Scientist: The target is dUTP diphosphatase from Ectothiorhodospiraceae, and the site is mostly strands and loops.

The target sequence: MQEPVTFTACRAGIQRPQRATGGSVGYDLRAAVSTVVEPGSWEAVPVGYRCTLPDGWAGLICPRSGLAVWHGLTVLNAPGVLDPDYTDELQVLLVNHGPYPVAVTENERIAQLVIVPCLTGGKTLQPARMGGFGSTGRA

The starting 65-residue minibinder: MEEARRLVSRWLLRNAKVLSEHPELKEEIERFFQEEFEKAERTGEFDEDEISRRADEIIERYLSR

Structure prediction before any mutation:
Amino acid sequence: MQEPVTFTACRAGIQRPQRATGGSVGYDLRAAVSTVVEPGSWEAVPVGYRCTLPDGWAGLICPRSGLAVWHGLTVLNAPGVLDPDYTDELQVLLVNHGPYPVAVTENERIAQLVIVPCLTGGKTLQPARMGGFGSTGRA
Amino acid sequence: MEEARRLVSRWLLRNAKVLSEHPELKEEIERFFQEEFEKAERTGEFDEDEISRRADEIIERYLSR
């Protein structure tokens, strides 16, 4: 099976994103630095890799369930949309909804990247799907 | 409790390298601090020097295995 995604290292020593099992839908993203996320705060955490996607595909940066259940950490802008033209090092915006500081350590799995087909026909300037107010404007 | 959380954050950052190398140690340290925060919420006290010393001892004991 051909993978539509390619990961290119930006930093030494960070394990390449890979799916945990053959049945897993997401690639594990690991922290490229160590930091602490304070309660009620967020941190942009680099993951040490760039991601290359062909046209017609998008990436979704999603939380890991274990992080959310046990530590109250999630991805602030989940799902973080990754377009094919984004070529910089991936970053995960981790937010801490728990009551205690949480350490994020180098090479720790902090998020997952899910790759999905994405329609290119969304270039229309008319947002018909979100124009529901315009059709009923005033009751 | 803000001062206690800031102290723990500094301790975690200071020890980040060893914690990154030993996930089981990191888990034990996190559990230790969580228990100490829970006690402090009930008692109103957080003995920073003692708790830091005990966290350091957890690392030392782990690395001596």

Where does the binder sit?

Colleague: Its helix 1 lies along target Thr35 to Pro39 and Pro99 to Thr105, while helix 2 meets target Tyr100, Pro101, Ala103, Thr105 and Glu108. All structures and binding effects here are computed, not measured.

Scientist: How does a binder with E30H and Q34Y rank against the start?

Colleague: Above it in predicted binding. On helix 2, Glu30 only grazes the target, whereas His30 rests against target His71 and Ala103 and hydrogen-bonds to the latter's backbone. Tyr34, like the glutamine, meets target Tyr100. Binder Glu27 and Glu41 gain hydrogen bonds to target His71 and Tyr100, respectively. Rings may suit this partly aromatic patch, though neither substitution is isolated. This becomes the template, the best design so far, on which mutants are built.

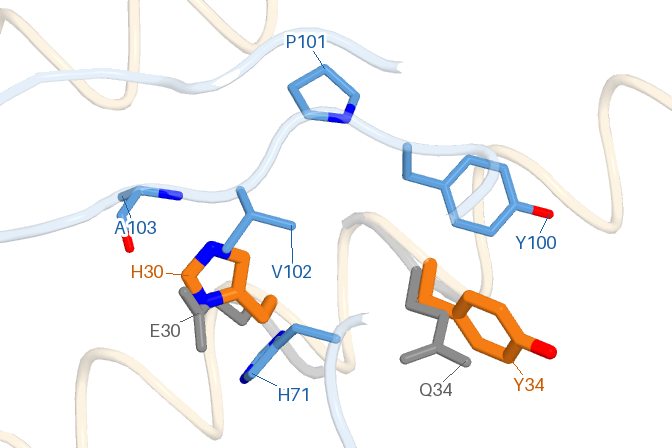
E30H and Q34Y near target His71, Tyr100 and Ala103, with old side chains gray, new ones orange and target residues blue. Dashes in these pictures mark polar contacts in a single prediction; the discussion ignores those that don't recur across predictions.

Scientist: What's the likely effect of R5H, L12N and A16Q?

Colleague: A large predicted loss in binding, with no reliable placement. On helix 1, Arg5 lies against target Pro39 and Pro101, Leu12 covers target Val36 and Ala103, and Ala16 hardly reaches the surface. Polar asparagine may suit Leu12's hydrophobic patch poorly.

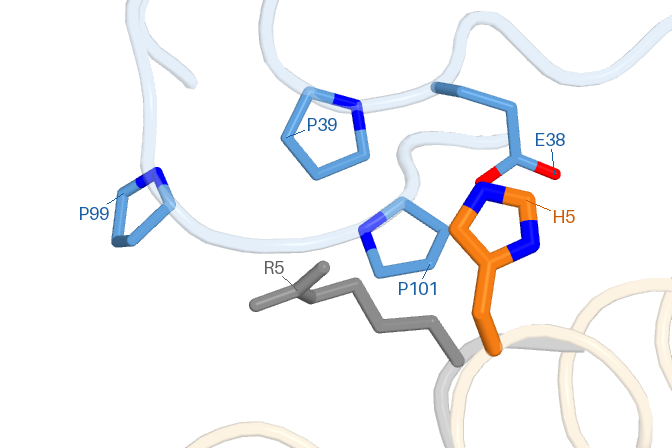
R5H near target Pro39 and Pro101.

Scientist: How does affinity change with L13F and E41M?

Colleague: Predicted affinity falls sharply. Leu13 touches target Thr35 and Val36, but phenylalanine keeps only Val36. Methionine cannot replace Glu41's hydrogen bond to target Tyr100 and finds no lasting contact.

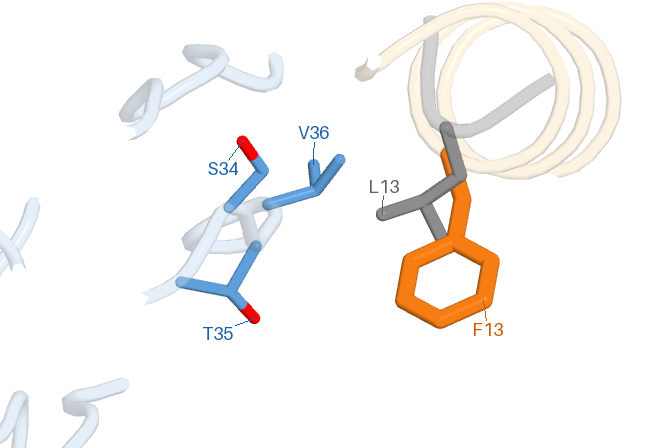
L13F near target Thr35 and Val36.

Scientist: Where does the mutant with R5Q and F37L rank?

Colleague: Far below the template, as modelled. Gln5 keeps both proline contacts and hydrogen-bonds to target Pro99's backbone. Phe37, on helix 2, spans target Tyr100 and Pro101; leucine reaches only Tyr100. Binder Leu12 also loses target Val36. These modest shifts hardly explain so large a drop.

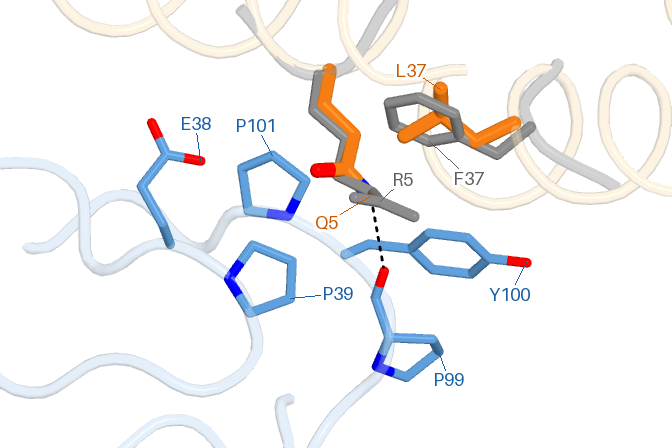
R5Q and F37L near target Pro39, Pro99, Tyr100 and Pro101.

Scientist: What should R5I with L12W do?

Colleague: Expect much weaker binding. The binder's position becomes uncertain. Isoleucine lacks arginine's reach beside the target prolines, and tryptophan may be too bulky against target Val36 and Ala103.

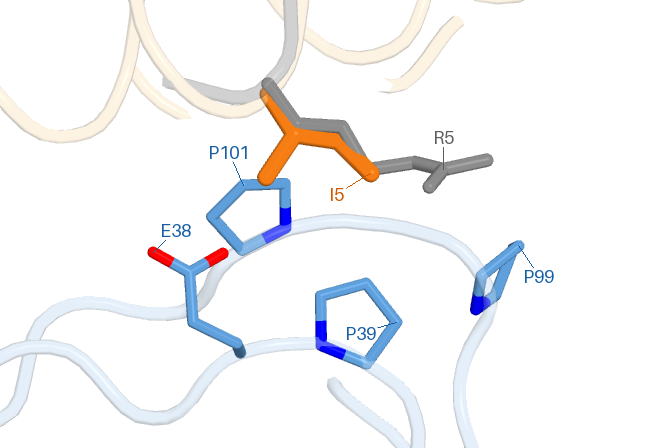
R5I beside target Pro39 and Pro101.

Scientist: Describe the affinity change from L19T and F37R.

Colleague: Predicted affinity drops steeply, and no dependable complex emerges. Leu19 only brushes target Thr105, so the likelier cause is a charge replacing Phe37's ring against target Tyr100 and Pro101.

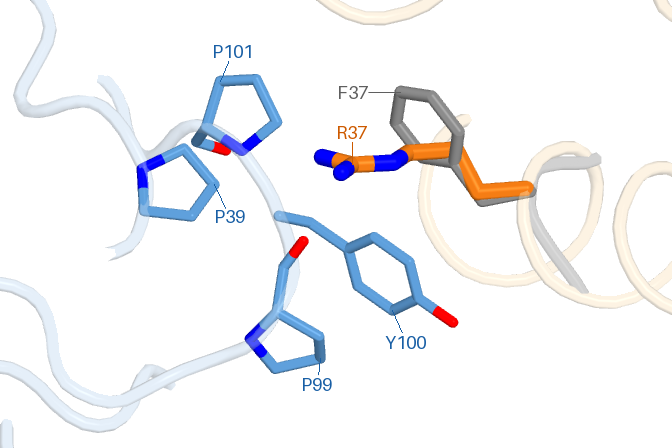
F37R near target Tyr100 and Pro101.

Scientist: How does H30N with Y34E compare with the template?

Colleague: Far below it in the predictions, without a settled pose. Both helix 2 rings facing target His71, Ala103 and Tyr100 are gone, and smaller polar side chains presumably cover that surface poorly.

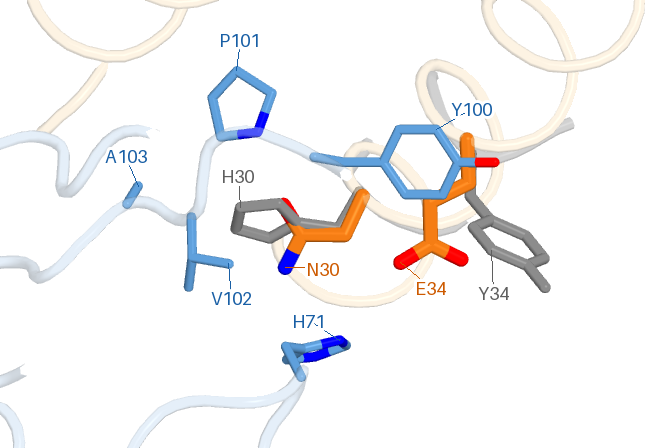
H30N and Y34E near target His71, Tyr100 and Ala103.

Scientist: What's the likely result of S9A, F37L and E38M?

Colleague: A heavy loss in computed binding, with the docking unresolved. Alanine lacks the hydroxyl through which Ser9 bonds to target Glu38. Leucine offers less surface than Phe37, while the binder's own Glu38 only skims target Tyr100. Their effects cannot be separated.

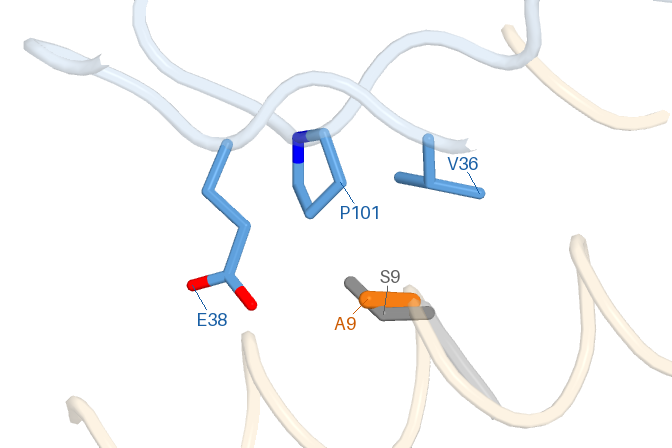
S9A near target Val36, Glu38 and Pro101.

Scientist: What happens to affinity with R5V and E38Y?

Colleague: Predicted affinity falls. Val5 keeps the proline contacts and adds target Glu38, and binder Val8, Ser9 and Leu12 gain packing. However, Tyr38 finds no stable partner, and Glu41 loses its hydrogen bond to target Tyr100. Extra contacts need not mean a better design.

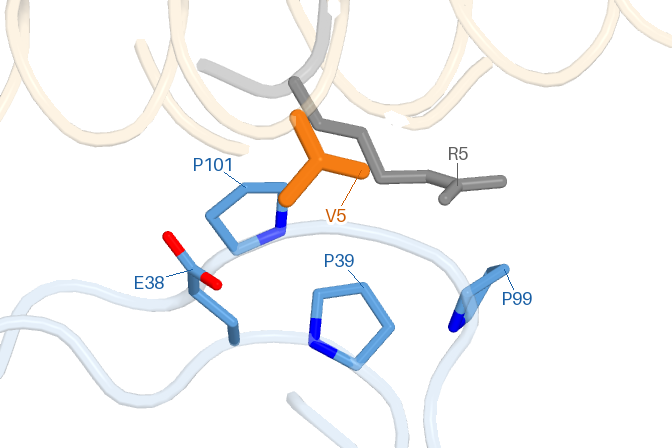
R5V near target Glu38, Pro39 and Pro101.

Scientist: Where does A16Y with Y34M stand?

Colleague: Far beneath the template in modelled binding, with no trustworthy placement. Tyrosine may overfill the space between Ala16 and target Ser34 and Thr105, while methionine removes the ring beside target Tyr100.

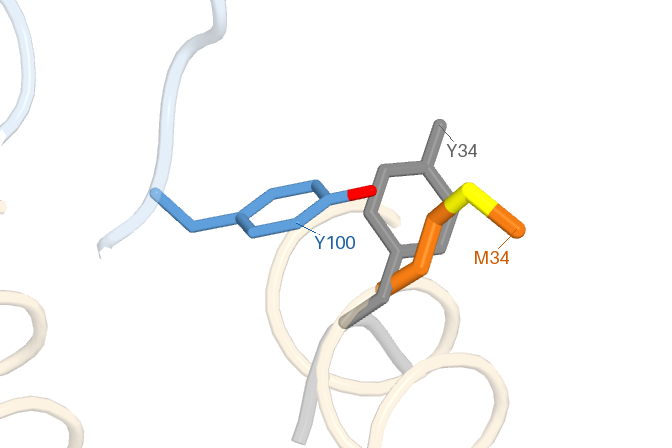
Y34M beside target Tyr100.

Scientist: What would Y34Q and F37W probably do?

Colleague: Binding is predicted to weaken greatly. Both positions still meet target Tyr100, but Trp37 misses target Pro101. Binder Leu12 loses target Val36, and Glu41 its hydrogen bond. New contacts, including a salt bridge from Arg5 to target Glu38, apparently cannot compensate.

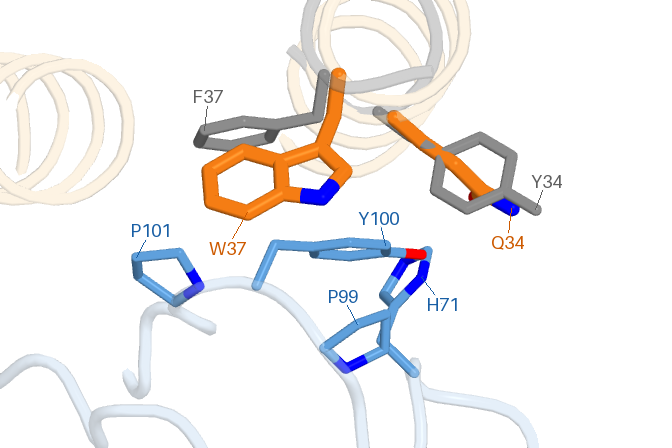
Y34Q and F37W near target Tyr100 and Pro101.

Scientist: How does affinity respond to L13W and E27I?

Colleague: Computed affinity plunges, leaving no clear binding mode. Tryptophan may crowd target Thr35 and Val36, where Leu13 sits, and isoleucine cannot make Glu27's hydrogen bond to target His71.

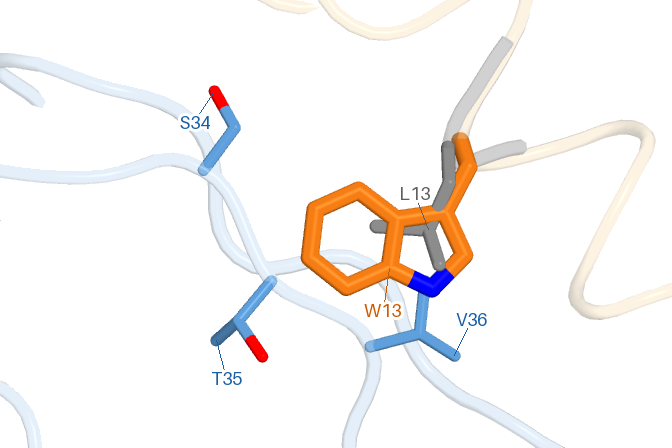
L13W near target Ser34, Thr35 and Val36.

Scientist: How should S20V with F37A be ranked?

Colleague: Far below the template, by prediction, and its orientation is uncertain. Valine puts a branched, nonpolar group where Ser20 meets target Thr105, and alanine probably leaves target Tyr100 and Pro101 less covered.

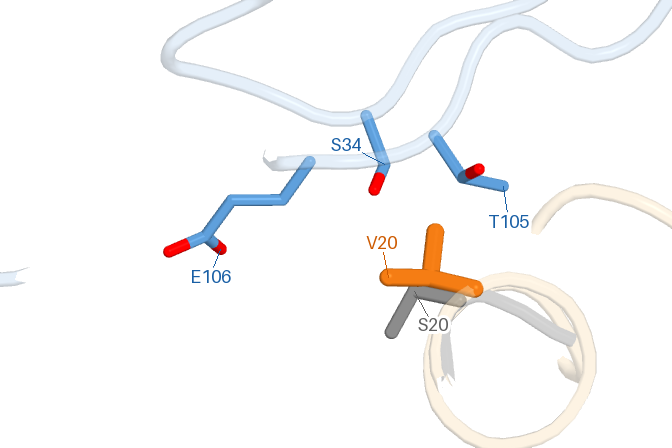
S20V near target Thr105 and Glu106.

Scientist: What's the likely effect of A16L and F37L?

Colleague: A predicted gain in binding. Ala16 scarcely reaches the target, but Leu16 settles against target Ser34 and Thr35. Leu37 keeps target Tyr100 and gives up Pro101, which binder Ser9 and Leu12 now touch. His30 adds target Val102, while Leu12 loses target Val36 and Leu13 loses target Thr35. Since F37L also appears in poorer mutants, Leu16 filling a gap is the plausible, though unisolated, cause. Both substitutions enter the template.

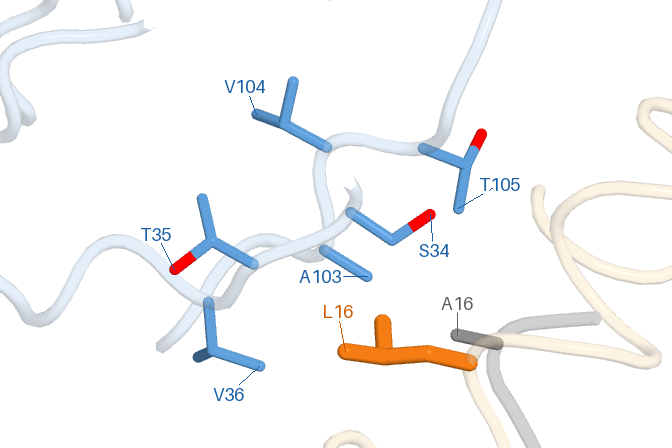
A16L near target Ser34, Thr35 and Thr105.

Scientist: Describe the affinity change with L19V and L37P.

Colleague: Predicted affinity falls a long way, with no convincing complex. Leu19 is marginal beside target Thr105, but proline probably distorts helix 2 where Leu37 meets target Tyr100.

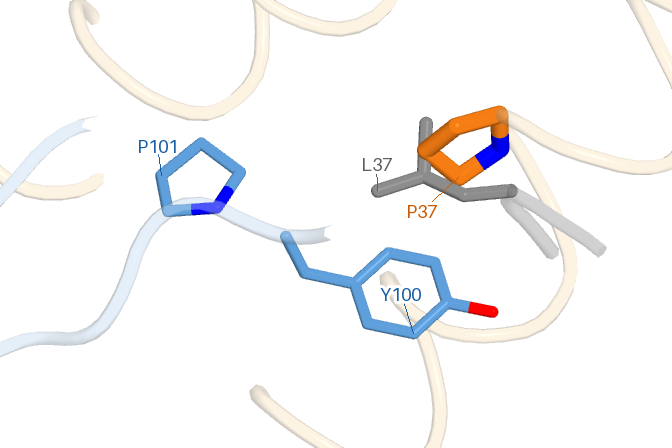
L37P near target Tyr100 and Pro101.

Scientist: Where does the mutant with E3R, A4P and E41D rank?

Colleague: Above the template in predicted binding, so all three carry forward. Positions 3 and 4, early in helix 1, make no persistent target contact before or after. The shorter Asp41 gives up Glu41's hydrogen bond and packing with target Tyr100, barely reaching it. Arg5 gains that tyrosine, Leu12 regains target Val36, and His30 loses target Val102. The contacts don't clearly explain the gain.

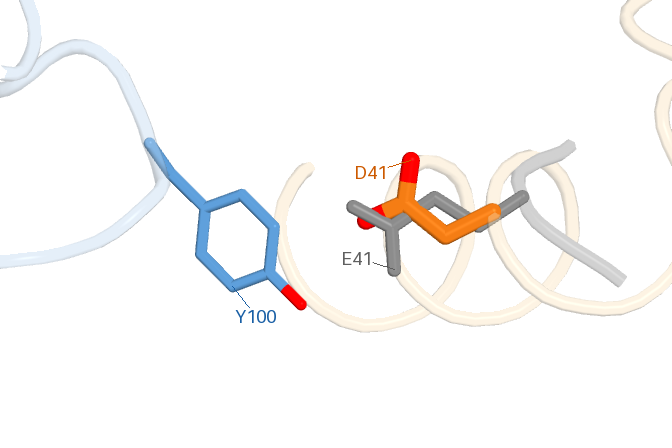
E41D beside target Tyr100.

Scientist: What should follow from L12Q and K26Y?

Colleague: A large expected loss in binding, without a reliable pose. Glutamine brings polarity where Leu12 covers target Val36, Pro101 and Ala103. On helix 2, Lys26 touches target Thr105, hydrogen-bonds to target Ala103's backbone and forms a salt bridge with target Glu108, a charge pairing tyrosine cannot supply.

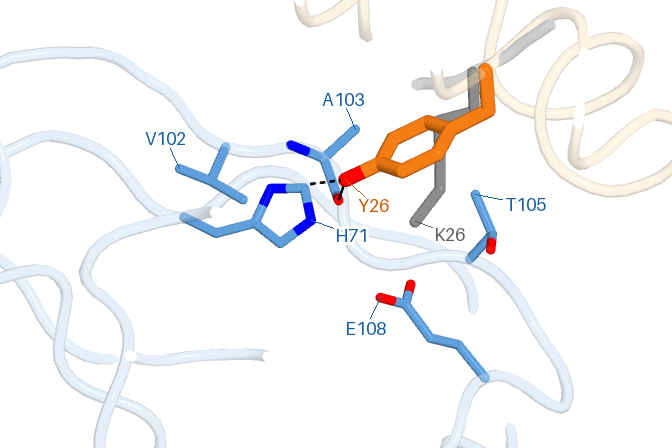
K26Y near target Ala103, Thr105 and Glu108.

Scientist: Which design is best overall?

Colleague: The one carrying E3R, A4P, A16L, E30H, Q34Y, F37L and E41D. It is predicted to bind far better than the start, with a confidently modelled interface.

Its sequence: MERPRRLVSRWLLRNLKVLSEHPELKEEIHRFFYEELEKADRTGEFDEDEISRRADEIIERYLSR

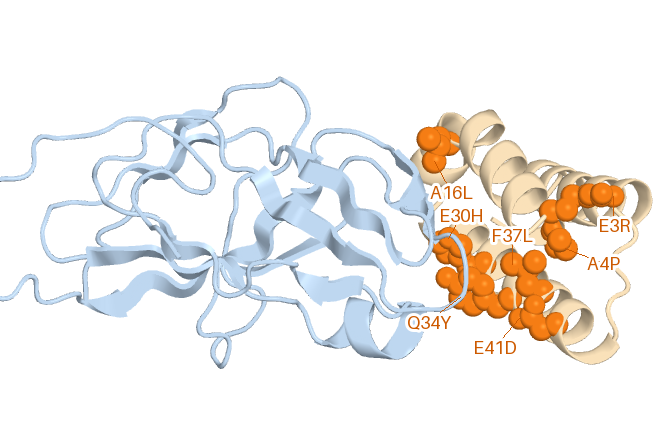
The final complex, with the target pale blue, the binder pale orange and side chains that differ from the start as orange spheres.

Scientist: So what does this target want from a binder?

Colleague: On helix 1, the predictions favor leucines at 12, 13 and 16, covering target Ser34 to Val36, Pro101 and Ala103. Alongside them, a long Arg5 lies against target Pro99 to Pro101, and Ser9's hydroxyl bonds to target Glu38.

On helix 2, they favor a positive Lys26 for target Glu108, Glu27 bonding to target His71, rings at 30 and 34 against target His71, Ala103 and Tyr100, and leucine or phenylalanine at 37 against target Tyr100.

They disfavor polar residues at binder position 12, bulky aromatics at 12, 13 or 16, replacing Arg5 or Lys26, removing the rings at 30 and 34, and arginine, alanine, tryptophan or proline at 37. Because every mutant combines substitutions, each single-position preference remains an inference.